Interviewer: The target is YoaA, a DinG family ATP-dependent helicase from Staphylococcus.
Target sequence: MGMATYAVVDLETTGNQLDFDDIIQIGITFVRNNQIIDTYHSMIRTNLEIPPFIQALTSIEENMLQQAPYFNQVAQEIYDKIKDCIFVAHNVDFDLNFIKKAFKDCNIQYRPKKVIDTLEIFKIAFPTDKSYH
Starting antibody Fv, with each chain numbered sequentially: VH: DVQLQESGPSLVKPSQTLSLTCSVTGDSIGGSSPSWIRKFPGNRLEYMGYVFYKGRLVYNPSLKSRISITRDTSKNQYYLDLNSVTTEDTATYYCANSDYDYWGQGTLVTVSA VL: DIVLTQSPATLSVTPGNSVSLSCRASQSVGKYLHWYQQKSHESPRLLIKAAKILESGIPSRFSGSGSGTDFTLSINSVETEDFGMYFCQQLYSLPFTFGGGTKLEIK

In silico complex, binder last:
């Protein structure tokens, strides 16, 4: 299959606890043949208070989410866009676990066939740099 | 299914750097960043810090000038450095996973001349 | 810093009776509060996440309630293995402070 599409996913969340925290922003860049062929972006509404340290780290405040959809309102659209893509993220287990749980909560089973962590790509490309984290 | 274990010296002299390692087995640390917590004599627990996803650092502000937390995801290890220790840094040091449902057994570090 | 005040400091109870432990925050922490048990010479054990969510493997006699500033851990029909220290922790604002603890002991 020489027509693989990469979905480069970047999430912001209310925190790092999978069982408790919510996605509040999703950005996806679709790449095929080394070209960006599409993008997706949405703020995601949550019923959780956003902790002040998260607001500082993400620059996302509660008023920015008041008109945003809940994840279940955009879940099918996002799924249809990424279901056949290679899932790519920096520190990929974080983003993958959060999006899988968000889909599961909407009764969607998301199982990407291939997952790429750009952090691991960075280590391979620059093996003498000890600052990778 | 997840095990965390702290390792490092049990005795450190004042003004030195306390260096501890948290080793994680049975799970990947790529999606999960352990936190460092310490328990002082007298049962007072103090949060120290962790590395948030994408490398963004979160620490107790009172430790900001002395604390460094780093990681090696290929070894499933996290490292705590606490500079310029005093006897007030004597405590049992724990690492815990991001959901706080798995904790290491703790390691007592005594700061004494 | 957000101060968590746990009361009472010590609670004596006969096994089989029910108890409630209080954790009060000096300002709102929303639902960002965890409860832990710690027995002598052991690591903390997570009981309740996010004020109300029972951790997997914790007996159903434990429950949590509250939001904002006032939180309660309840133990219905205390068993002998429940004696020990109980701590709350807020995860809303740095530093993520802990309460001073409640010692649950046999009456």
């Amino acid at each position: 299959m020489g027509m693989a599409t990469y979905a480069v996913v970047d999430l912001e969340t209310t925190g790092n606890q999978l069982d408790f925290d919510d996605i509040i922003q999703i950005g996806i860049t679709f790449v095929r043949n080394n070209q960006i062929i599409d993008t997706y972006h949405s703020m995601i509404r949550t019923n959780l208070e956003i902790p002040p340290f998260i607001q500082a780290l993400t620059s996302i405040e509660e008023n920015m989410l008041q008109q945003a959809p809940y994840f279940n309102q955009v879940a099918q659209e996002i799924y249809d866009k990424i279901k056949d893509c290679i899932f790519v993220a920096h520190n990929v287990d974080f983003d993958l676990n959060f999006i899988k749980k968000a889909f599961k909560d909407c009764n969607i089973q998301y199982r990407p066939k291939k997952v790429i962590d750009t952090l691991e790509i960075f280590k391979i490309a620059f093996p003498t740099d000890k600052s990778y984290h | 299914d997840v095990q965390l274990q702290e390792s490092g010296p049990s005795l450190v002299k004042p003004s030195q750097t306390l260096s501890l390692t948290c080793s994680v087995t049975g799970d990947s640390i790529g999606g999960s960043s352990p936190s460092w917590i310490r328990k002082f004599p007298g049962n007072r627990l103090e949060y120290m810090g962790y590395v948030f996803y994408k490398g963004r650092l979160v620490y107790n502000p009172s430790l900001k000038s002395r604390i460094s937390i780093t990681r090696d995801t290929s070894k499933n290890q996290y490292y705590l450095d606490l500079n310029s220790v005093t006897t007030e840094d004597t405590a049992t040091y724990y690492c815990a996973n991001s959901d706080y449902d798995y904790w290491g057994q703790g390691t007592l570090v005594t700061v004494s001349a | 810093d957000i101060v968590l005040t746990q009361s009472p400091a010590t609670l004596s109870v006969t096994p089989g009776n029910s108890v409630s432990l209080s954790c009060r925050a000096s300002q709102s922490v929303g639902k960002y509060l965890h409860w832990y048990q710690q027995k002598s010479h052991e690591s903390p054990r997570l009981l309740i996440k996010a004020a109300k969510i029972l951790e997997s493997g914790i007996p159903s006699r434990f429950s949590g309630s509250g939001s904002g500033t006032d939180f309660t851990l309840s133990i219905n029909s205390v068993e002998t293995e429940d004696f020990g220290m109980y701590f709350c922790q807020q995860l809303y604002s740095l530093p993520f402070t802990f309460g001073g603890g409640t010692k649950l002991e046999i009456k």
Everything discussed here, structures and outcomes alike, is computed, and nothing has been measured. The first candidate carries heavy-chain Phe52Leu/Tyr53Ala, both in CDR-H2. How does it do?

Designer: It ranks worse than the starting design, which stays the incumbent. Phe52 lies against the target's Gly15, Asn16, Ile54 and Leu57, while Leu52 only grazes Leu57. Tyr53 hydrogen-bonds to Glu12 and the backbone of Leu11 and touches Phe94. Ala53 keeps Phe94 and makes a backbone hydrogen bond to Asn91. The likely cost is lost aromatic surface and side-chain hydrogen bonding, though the pair can't be split.

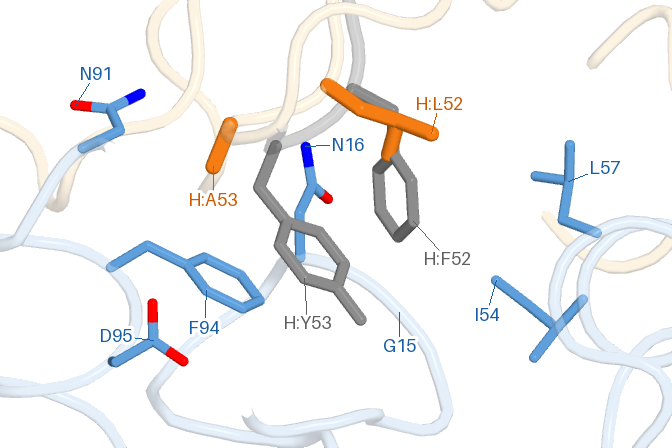
Heavy-chain Phe52Leu/Tyr53Ala, with old side chains in gray, new ones in orange and target residues, including Asn16, Leu57 and Phe94, in blue. The close-ups each come from a single predicted structure, whose polar contacts are dashed; the text counts only contacts that most of the models share.

Interviewer: Next come heavy-chain Val58Leu, in CDR-H2, and light-chain Gly30Ser, in CDR-L1.

Designer: This candidate ranks better and becomes the incumbent, so both replacements carry forward. Val58 has only a marginal contact with the target's Leu57, whereas Leu58 rests on both Phe53 and Leu57. Ser30 settles against Glu49, which Gly30 hardly reaches. A larger greasy side chain plausibly suits that nonpolar patch, but Ser30 may contribute too. Some contacts disappear elsewhere, including the heavy-chain Ser28 hydrogen bond to Asp93.

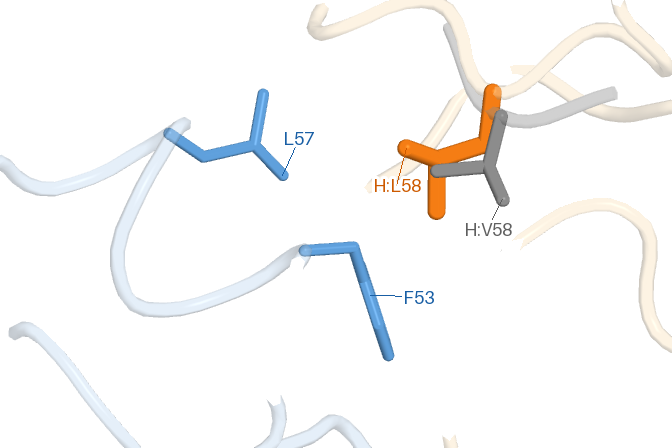
Heavy-chain Val58Leu beside target residues Phe53 and Leu57.

Interviewer: Now heavy-chain Tyr50Leu/Phe52Thr, again in CDR-H2.

Designer: It is expected to be a weaker binder than the incumbent, which stays. Tyr50 hydrogen-bonds to the target's Asn16, and Phe52 covers Gly15, Asn16, Phe53, Ile54 and Leu57. Neither Leu50 nor Thr52 holds a lasting contact. Leucine cannot replace the hydrogen bond, and threonine is probably too small to fill the space left by phenylalanine.

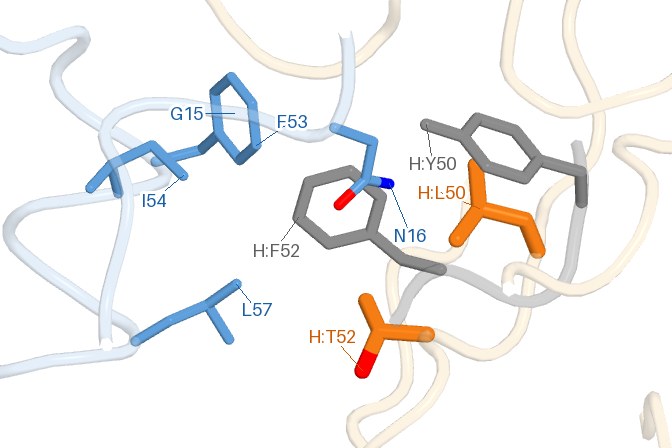
Heavy-chain Tyr50Leu/Phe52Thr near target residues Asn16, Phe53, Ile54 and Leu57.

Interviewer: On the light chain, take Lys49Asn/Ala50Gly, at the framework edge and the start of CDR-L2.

Designer: The pair is predicted to destabilize the complex strongly, and the incumbent is kept. Lys49 forms a salt bridge with the target's Asp19, while Asn49 hydrogen-bonds to Gln17 instead. Ala50 touches Phe20, and Gly50 touches nothing consistently. Losing a positive charge opposite an aspartate is a plausible cause, with the lost Phe20 contact perhaps adding to it.

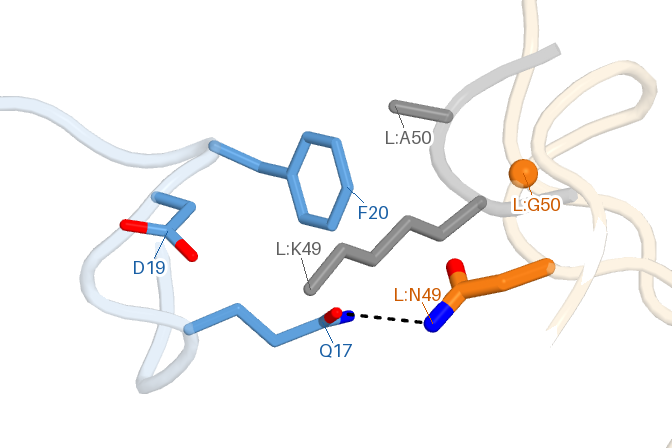
Light-chain Lys49Asn/Ala50Gly near target residues Gln17, Asp19 and Phe20.

Interviewer: The next candidate has four replacements: heavy-chain Ser32Gln/Ser98Phe, in CDR-H1 and CDR-H3, and light-chain Tyr32Phe/Lys49Leu.

Designer: Against the incumbent, which remains, it ranks lower. Leu49 gives up the salt bridge to the target's Asp19 and leans on Phe20. Phe32 loses the hydrogen bond to the backbone of Glu49 and the contact with Phe20, though it still touches Pro51. Position 98 loses its backbone hydrogen bond to Gln17, and residue 32 of the heavy chain has no firm contact before or after. The lost polar bonds may explain the drop, but four changes at once hide their shares.

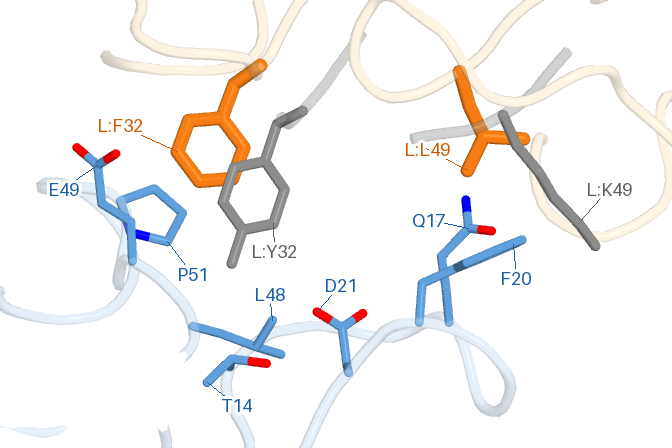
Light-chain Tyr32Phe/Lys49Leu near target residues Phe20, Glu49 and Pro51.

Interviewer: What about heavy-chain Leu58Met with light-chain His34Tyr, in CDR-L1?

Designer: It ranks far worse, so the incumbent stands. The contacts don't explain why. Met58 touches the same target residues as Leu58, Phe53 and Leu57, and Tyr34 makes fuller contact with Gln17 than His34 does. The one listed loss is light-chain Lys31 moving off Phe20, which seems small beside the size of the drop.

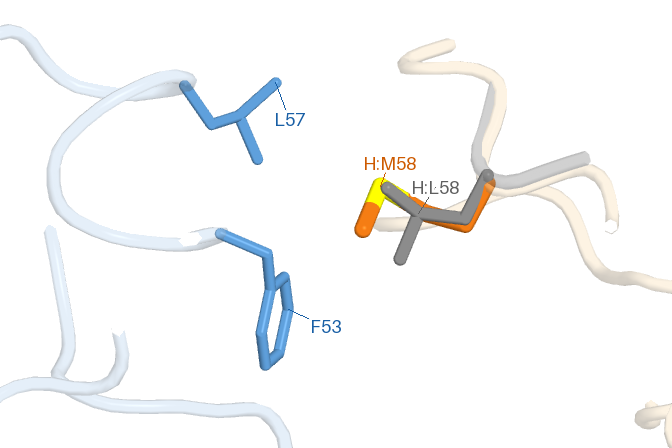
Heavy-chain Leu58Met against target residues Phe53 and Leu57.

Interviewer: Then light-chain Ser30Arg/Tyr32His, both in CDR-L1.

Designer: This one is expected to be a much weaker binder, and the incumbent holds. Arg30 does gain a salt bridge with the target's Glu49. His32, however, keeps only a faint touch on Pro51, where Tyr32 also contacts Phe20 and hydrogen-bonds to the backbone of Glu49. The new charge pair apparently doesn't make up for what the tyrosine provides.

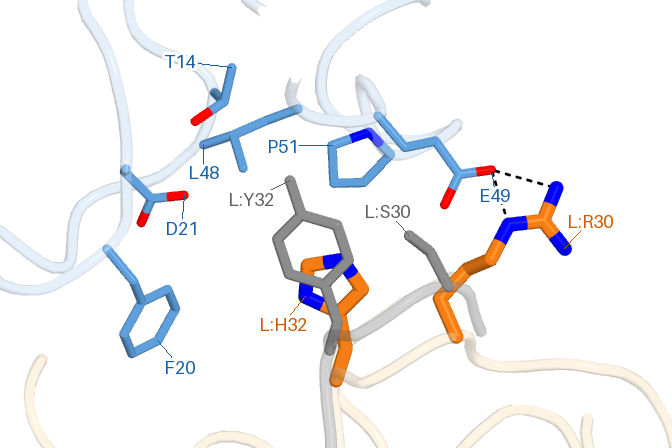
Light-chain Ser30Arg/Tyr32His near target residues Phe20, Glu49 and Pro51.

Interviewer: Heavy-chain Ser32Arg with light-chain Leu94Met, the latter in CDR-L3?

Designer: The incumbent survives, as this candidate ranks worse. Arg32 only brushes the target's Asn97, and Met94 has a thinner contact with Phe53 than Leu94 has. A few hydrogen bonds appear elsewhere, such as heavy-chain Arg71 to Asn91. The weaker hold on Phe53 may matter, but the contacts give no firm answer.

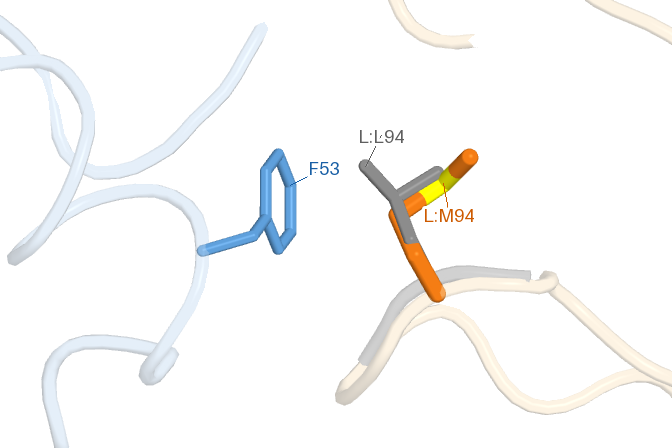
Light-chain Leu94Met beside target residue Phe53.

Interviewer: Next, heavy-chain Gly31Gln, in CDR-H1, with light-chain Ala50Tyr.

Designer: It ranks level with the incumbent, which is therefore retained. Gln31 settles against the target's Phe94, and Tyr50 covers Gln17 as well as Phe20, the residue Ala50 already touches. Meanwhile light-chain Ile53 comes away from Phe20. Perhaps the gains and the loss roughly cancel.

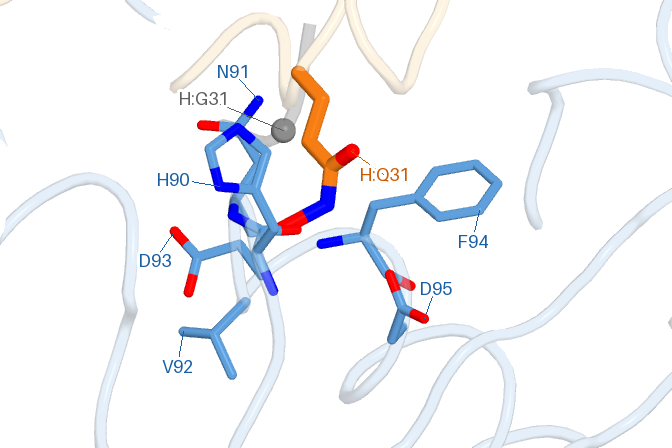
Heavy-chain Gly31Gln near target residues Asn91, Asp93 and Phe94.

Interviewer: And light-chain Tyr92Asp/Phe96Ile, both in CDR-L3?

Designer: The complex is predicted to be heavily destabilized, and the incumbent stays. Tyr92 lies on the target's Pro51 and Pro52, and Phe96 on Phe53. Neither new side chain can be placed reliably in the model, so their contacts are unknown. A charged aspartate is a poor match for two prolines, which likely accounts for part of the fall.

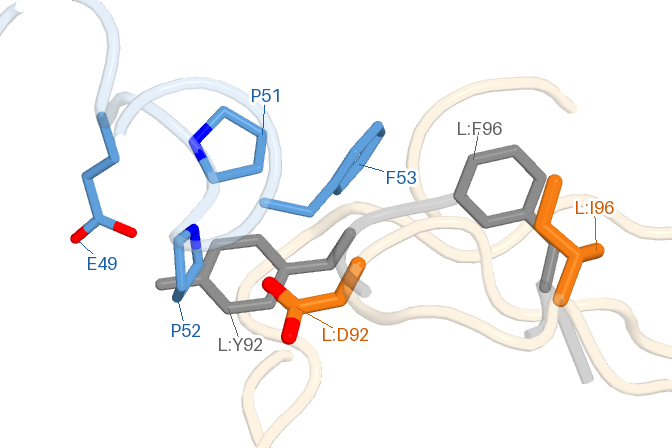
Light-chain Tyr92Asp/Phe96Ile near target residues Pro51, Pro52 and Phe53.

Interviewer: Back to CDR-H2 with heavy-chain Phe52Tyr/Leu58Glu.

Designer: It ranks lower, leaving the incumbent in place. Tyr52 still covers the target's Ile54 and Leu57 but leaves Gly15, Asn16 and Phe53. Glu58 loses Phe53 and nearly loses Leu57. Heavy-chain Arg56 also drops its salt bridge with Glu12. A charged side chain against a nonpolar patch is a reasonable suspect, though Tyr52 came along with it.

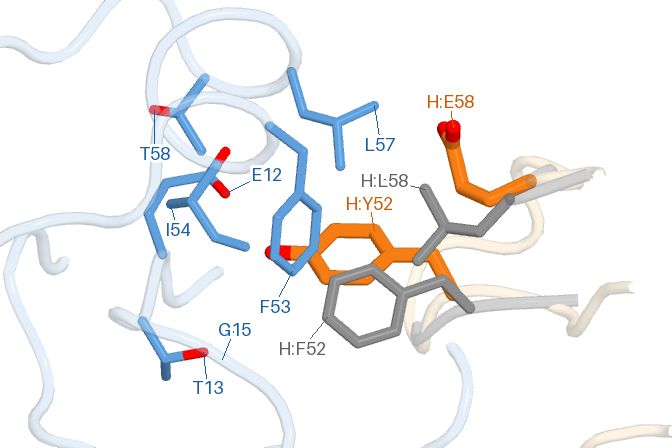
Heavy-chain Phe52Tyr/Leu58Glu near target residues Phe53, Ile54 and Leu57.

Interviewer: Here is heavy-chain Phe52Tyr again, now with light-chain Tyr92Trp.

Designer: This candidate is expected to be a stronger binder and becomes the incumbent, with Tyr52 and Trp92 carried forward. Tyr52 touches only the target's Leu57 here. Trp92 keeps Pro51 and Pro52 and adds Glu49 and Ile50. The broader aromatic surface probably helps. Since Tyr52 also appears in the previous, lower-ranked candidate, the partner replacement seems to make the difference between the two.

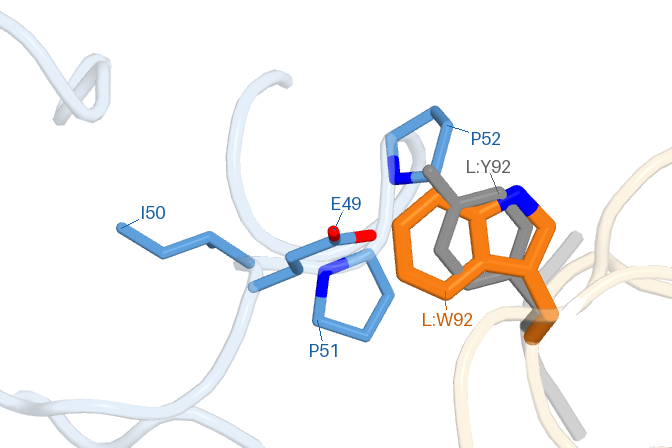
Light-chain Tyr92Trp across target residues Glu49, Ile50, Pro51 and Pro52.

Interviewer: From that incumbent, light-chain Tyr32Phe/Leu94Phe?

Designer: It ranks worse, and the incumbent is unchanged. Phe32 still touches the target's Phe20 and Pro51, and now Glu49, but without a hydroxyl it cannot hydrogen-bond to the backbone of Glu49. Phe94, despite its size, has less contact with Phe53 than Leu94. The missing hydrogen bond is a likely factor, not a proven one.

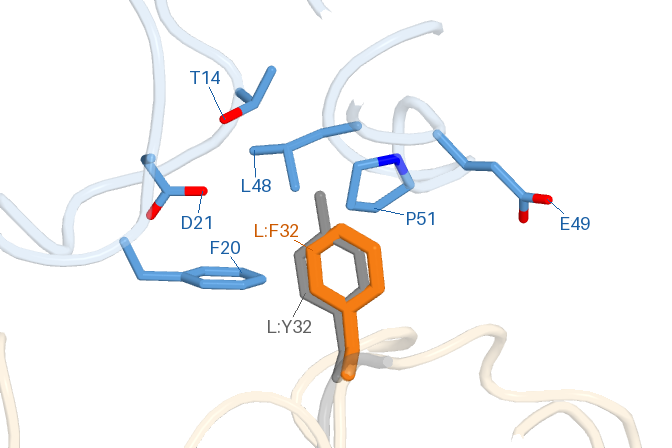
Light-chain Tyr32Phe near target residues Phe20, Glu49 and Pro51.

Interviewer: Heavy-chain Asp99His, in CDR-H3, with light-chain Trp92Ile?

Designer: A much lower rank, so the incumbent remains. Ile92 keeps the target's Pro51 and Pro52 but gives up Glu49 and Ile50. His99 removes a negative charge sitting near Asp19, yet it also loses contacts with Leu18 and Asp19. Swapping a broad aromatic for a smaller side chain probably hurts, but His99 may share the blame.

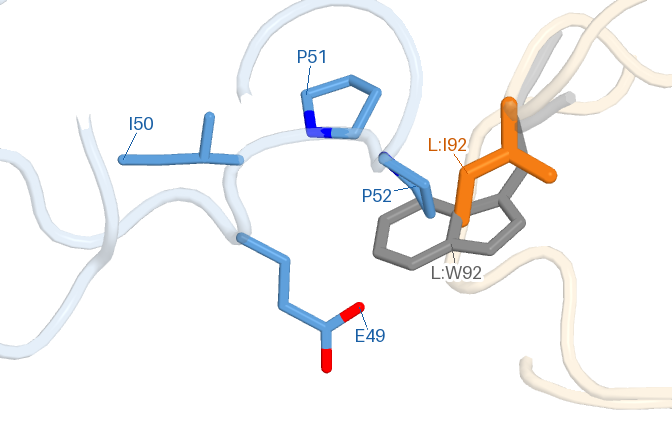
Light-chain Trp92Ile near target residues Glu49, Ile50, Pro51 and Pro52.

Interviewer: Now heavy-chain Lys54Arg with light-chain Tyr32Thr.

Designer: The prediction is a far weaker binder, and the incumbent stays. Arg54 keeps the salt bridge with the target's Asp10 but loses the one with Glu12 and the hydrogen bond to the backbone of Leu11. Thr32 touches Phe20 alone, without Pro51 or the Glu49 backbone. Lost polar bonds on both chains fit the result, in unknown proportions.

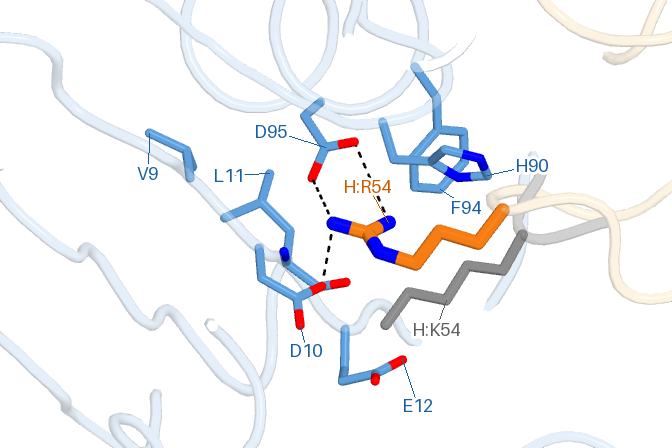
Heavy-chain Lys54Arg near target residues Asp10, Leu11 and Glu12.

Interviewer: Another set of four: heavy-chain Ser32Arg/Ser33Asp/Tyr53Arg and light-chain Lys52Thr.

Designer: It ranks better and takes over as the incumbent, with all four replacements carried forward. Arg53 keeps Phe94 and the hydrogen bond to the backbone of Leu11 and adds a salt bridge with the target's Glu12. Arg32 pairs with Glu120, although Lys123 is uncomfortably close. Asp33 and Thr52 make no firm contact. Added positive charge facing acidic residues is the likeliest reason, but the four are never separated.

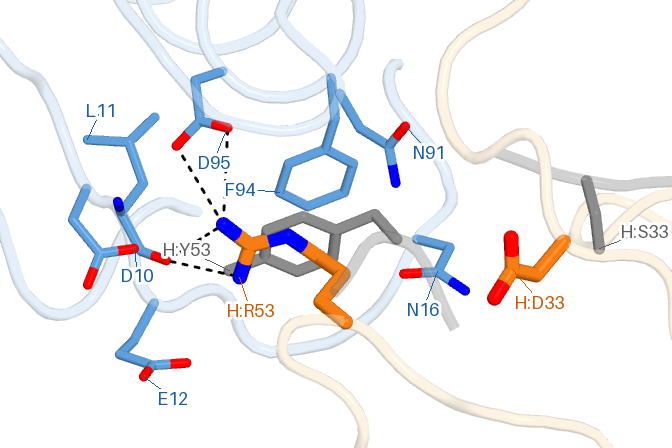
Heavy-chain Ser33Asp/Tyr53Arg near target residues Leu11, Glu12 and Phe94.

Interviewer: Which design is the overall best?

Designer: That latest incumbent, which ranks far better than the start.
Final sequences: VH: DVQLQESGPSLVKPSQTLSLTCSVTGDSIGGRDPSWIRKFPGNRLEYMGYVYRKGRLLYNPSLKSRISITRDTSKNQYYLDLNSVTTEDTATYYCANSDYDYWGQGTLVTVSA VL: DIVLTQSPATLSVTPGNSVSLSCRASQSVSKYLHWYQQKSHESPRLLIKAATILESGIPSRFSGSGSGTDFTLSINSVETEDFGMYFCQQLWSLPFTFGGGTKLEIK

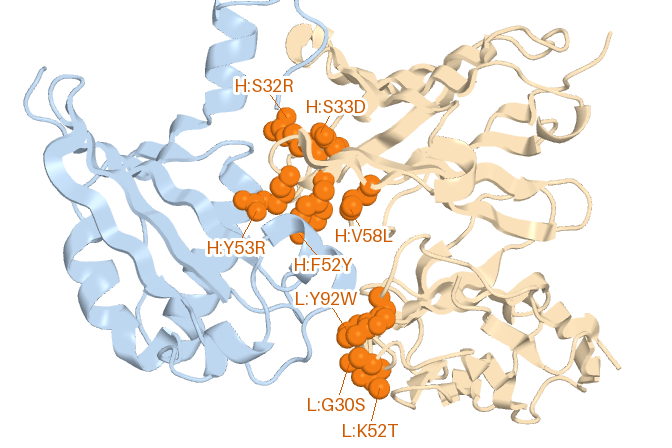
The whole final complex, with the target in pale blue, the binder in pale orange and the side chains that differ from the start as orange spheres.

Interviewer: So what does this target want from a binder?

Designer: The predictions favor three kinds of match, though every candidate combines replacements, so each lesson keeps some doubt.

First, positive charge facing the target's acidic residues. Heavy-chain Lys54 reaches Asp10 and Glu12, Arg53 reaches Glu12, and light-chain Lys49 reaches Asp19. Both neutral replacements at Lys49 sit in lower-ranked candidates, as does arginine at 54. Charge alone isn't enough: light-chain Arg30 gains a salt bridge in a candidate that ranks far worse, and heavy-chain Arg32 appears in both a weaker and a stronger one.

Second, nonpolar bulk over Phe53, Ile54 and Leu57. Heavy-chain position 52 favors an aromatic, with leucine and threonine both in weaker candidates. Position 58 favors leucine; glutamate looks unsuitable, and methionine fares badly for reasons the contacts don't show.

Third, light-chain aromatics along Glu49 to Phe53. Tryptophan looks best at position 92, where aspartate and isoleucine both accompany large drops. Phe96 is best kept. Tyr32 deserves particular care: phenylalanine, histidine and threonine all appear in weaker candidates, which suggests that its ring and hydroxyl both matter.

What to avoid, then, is shrinking those aromatics, putting acid against the nonpolar patch, or trading away an existing salt bridge.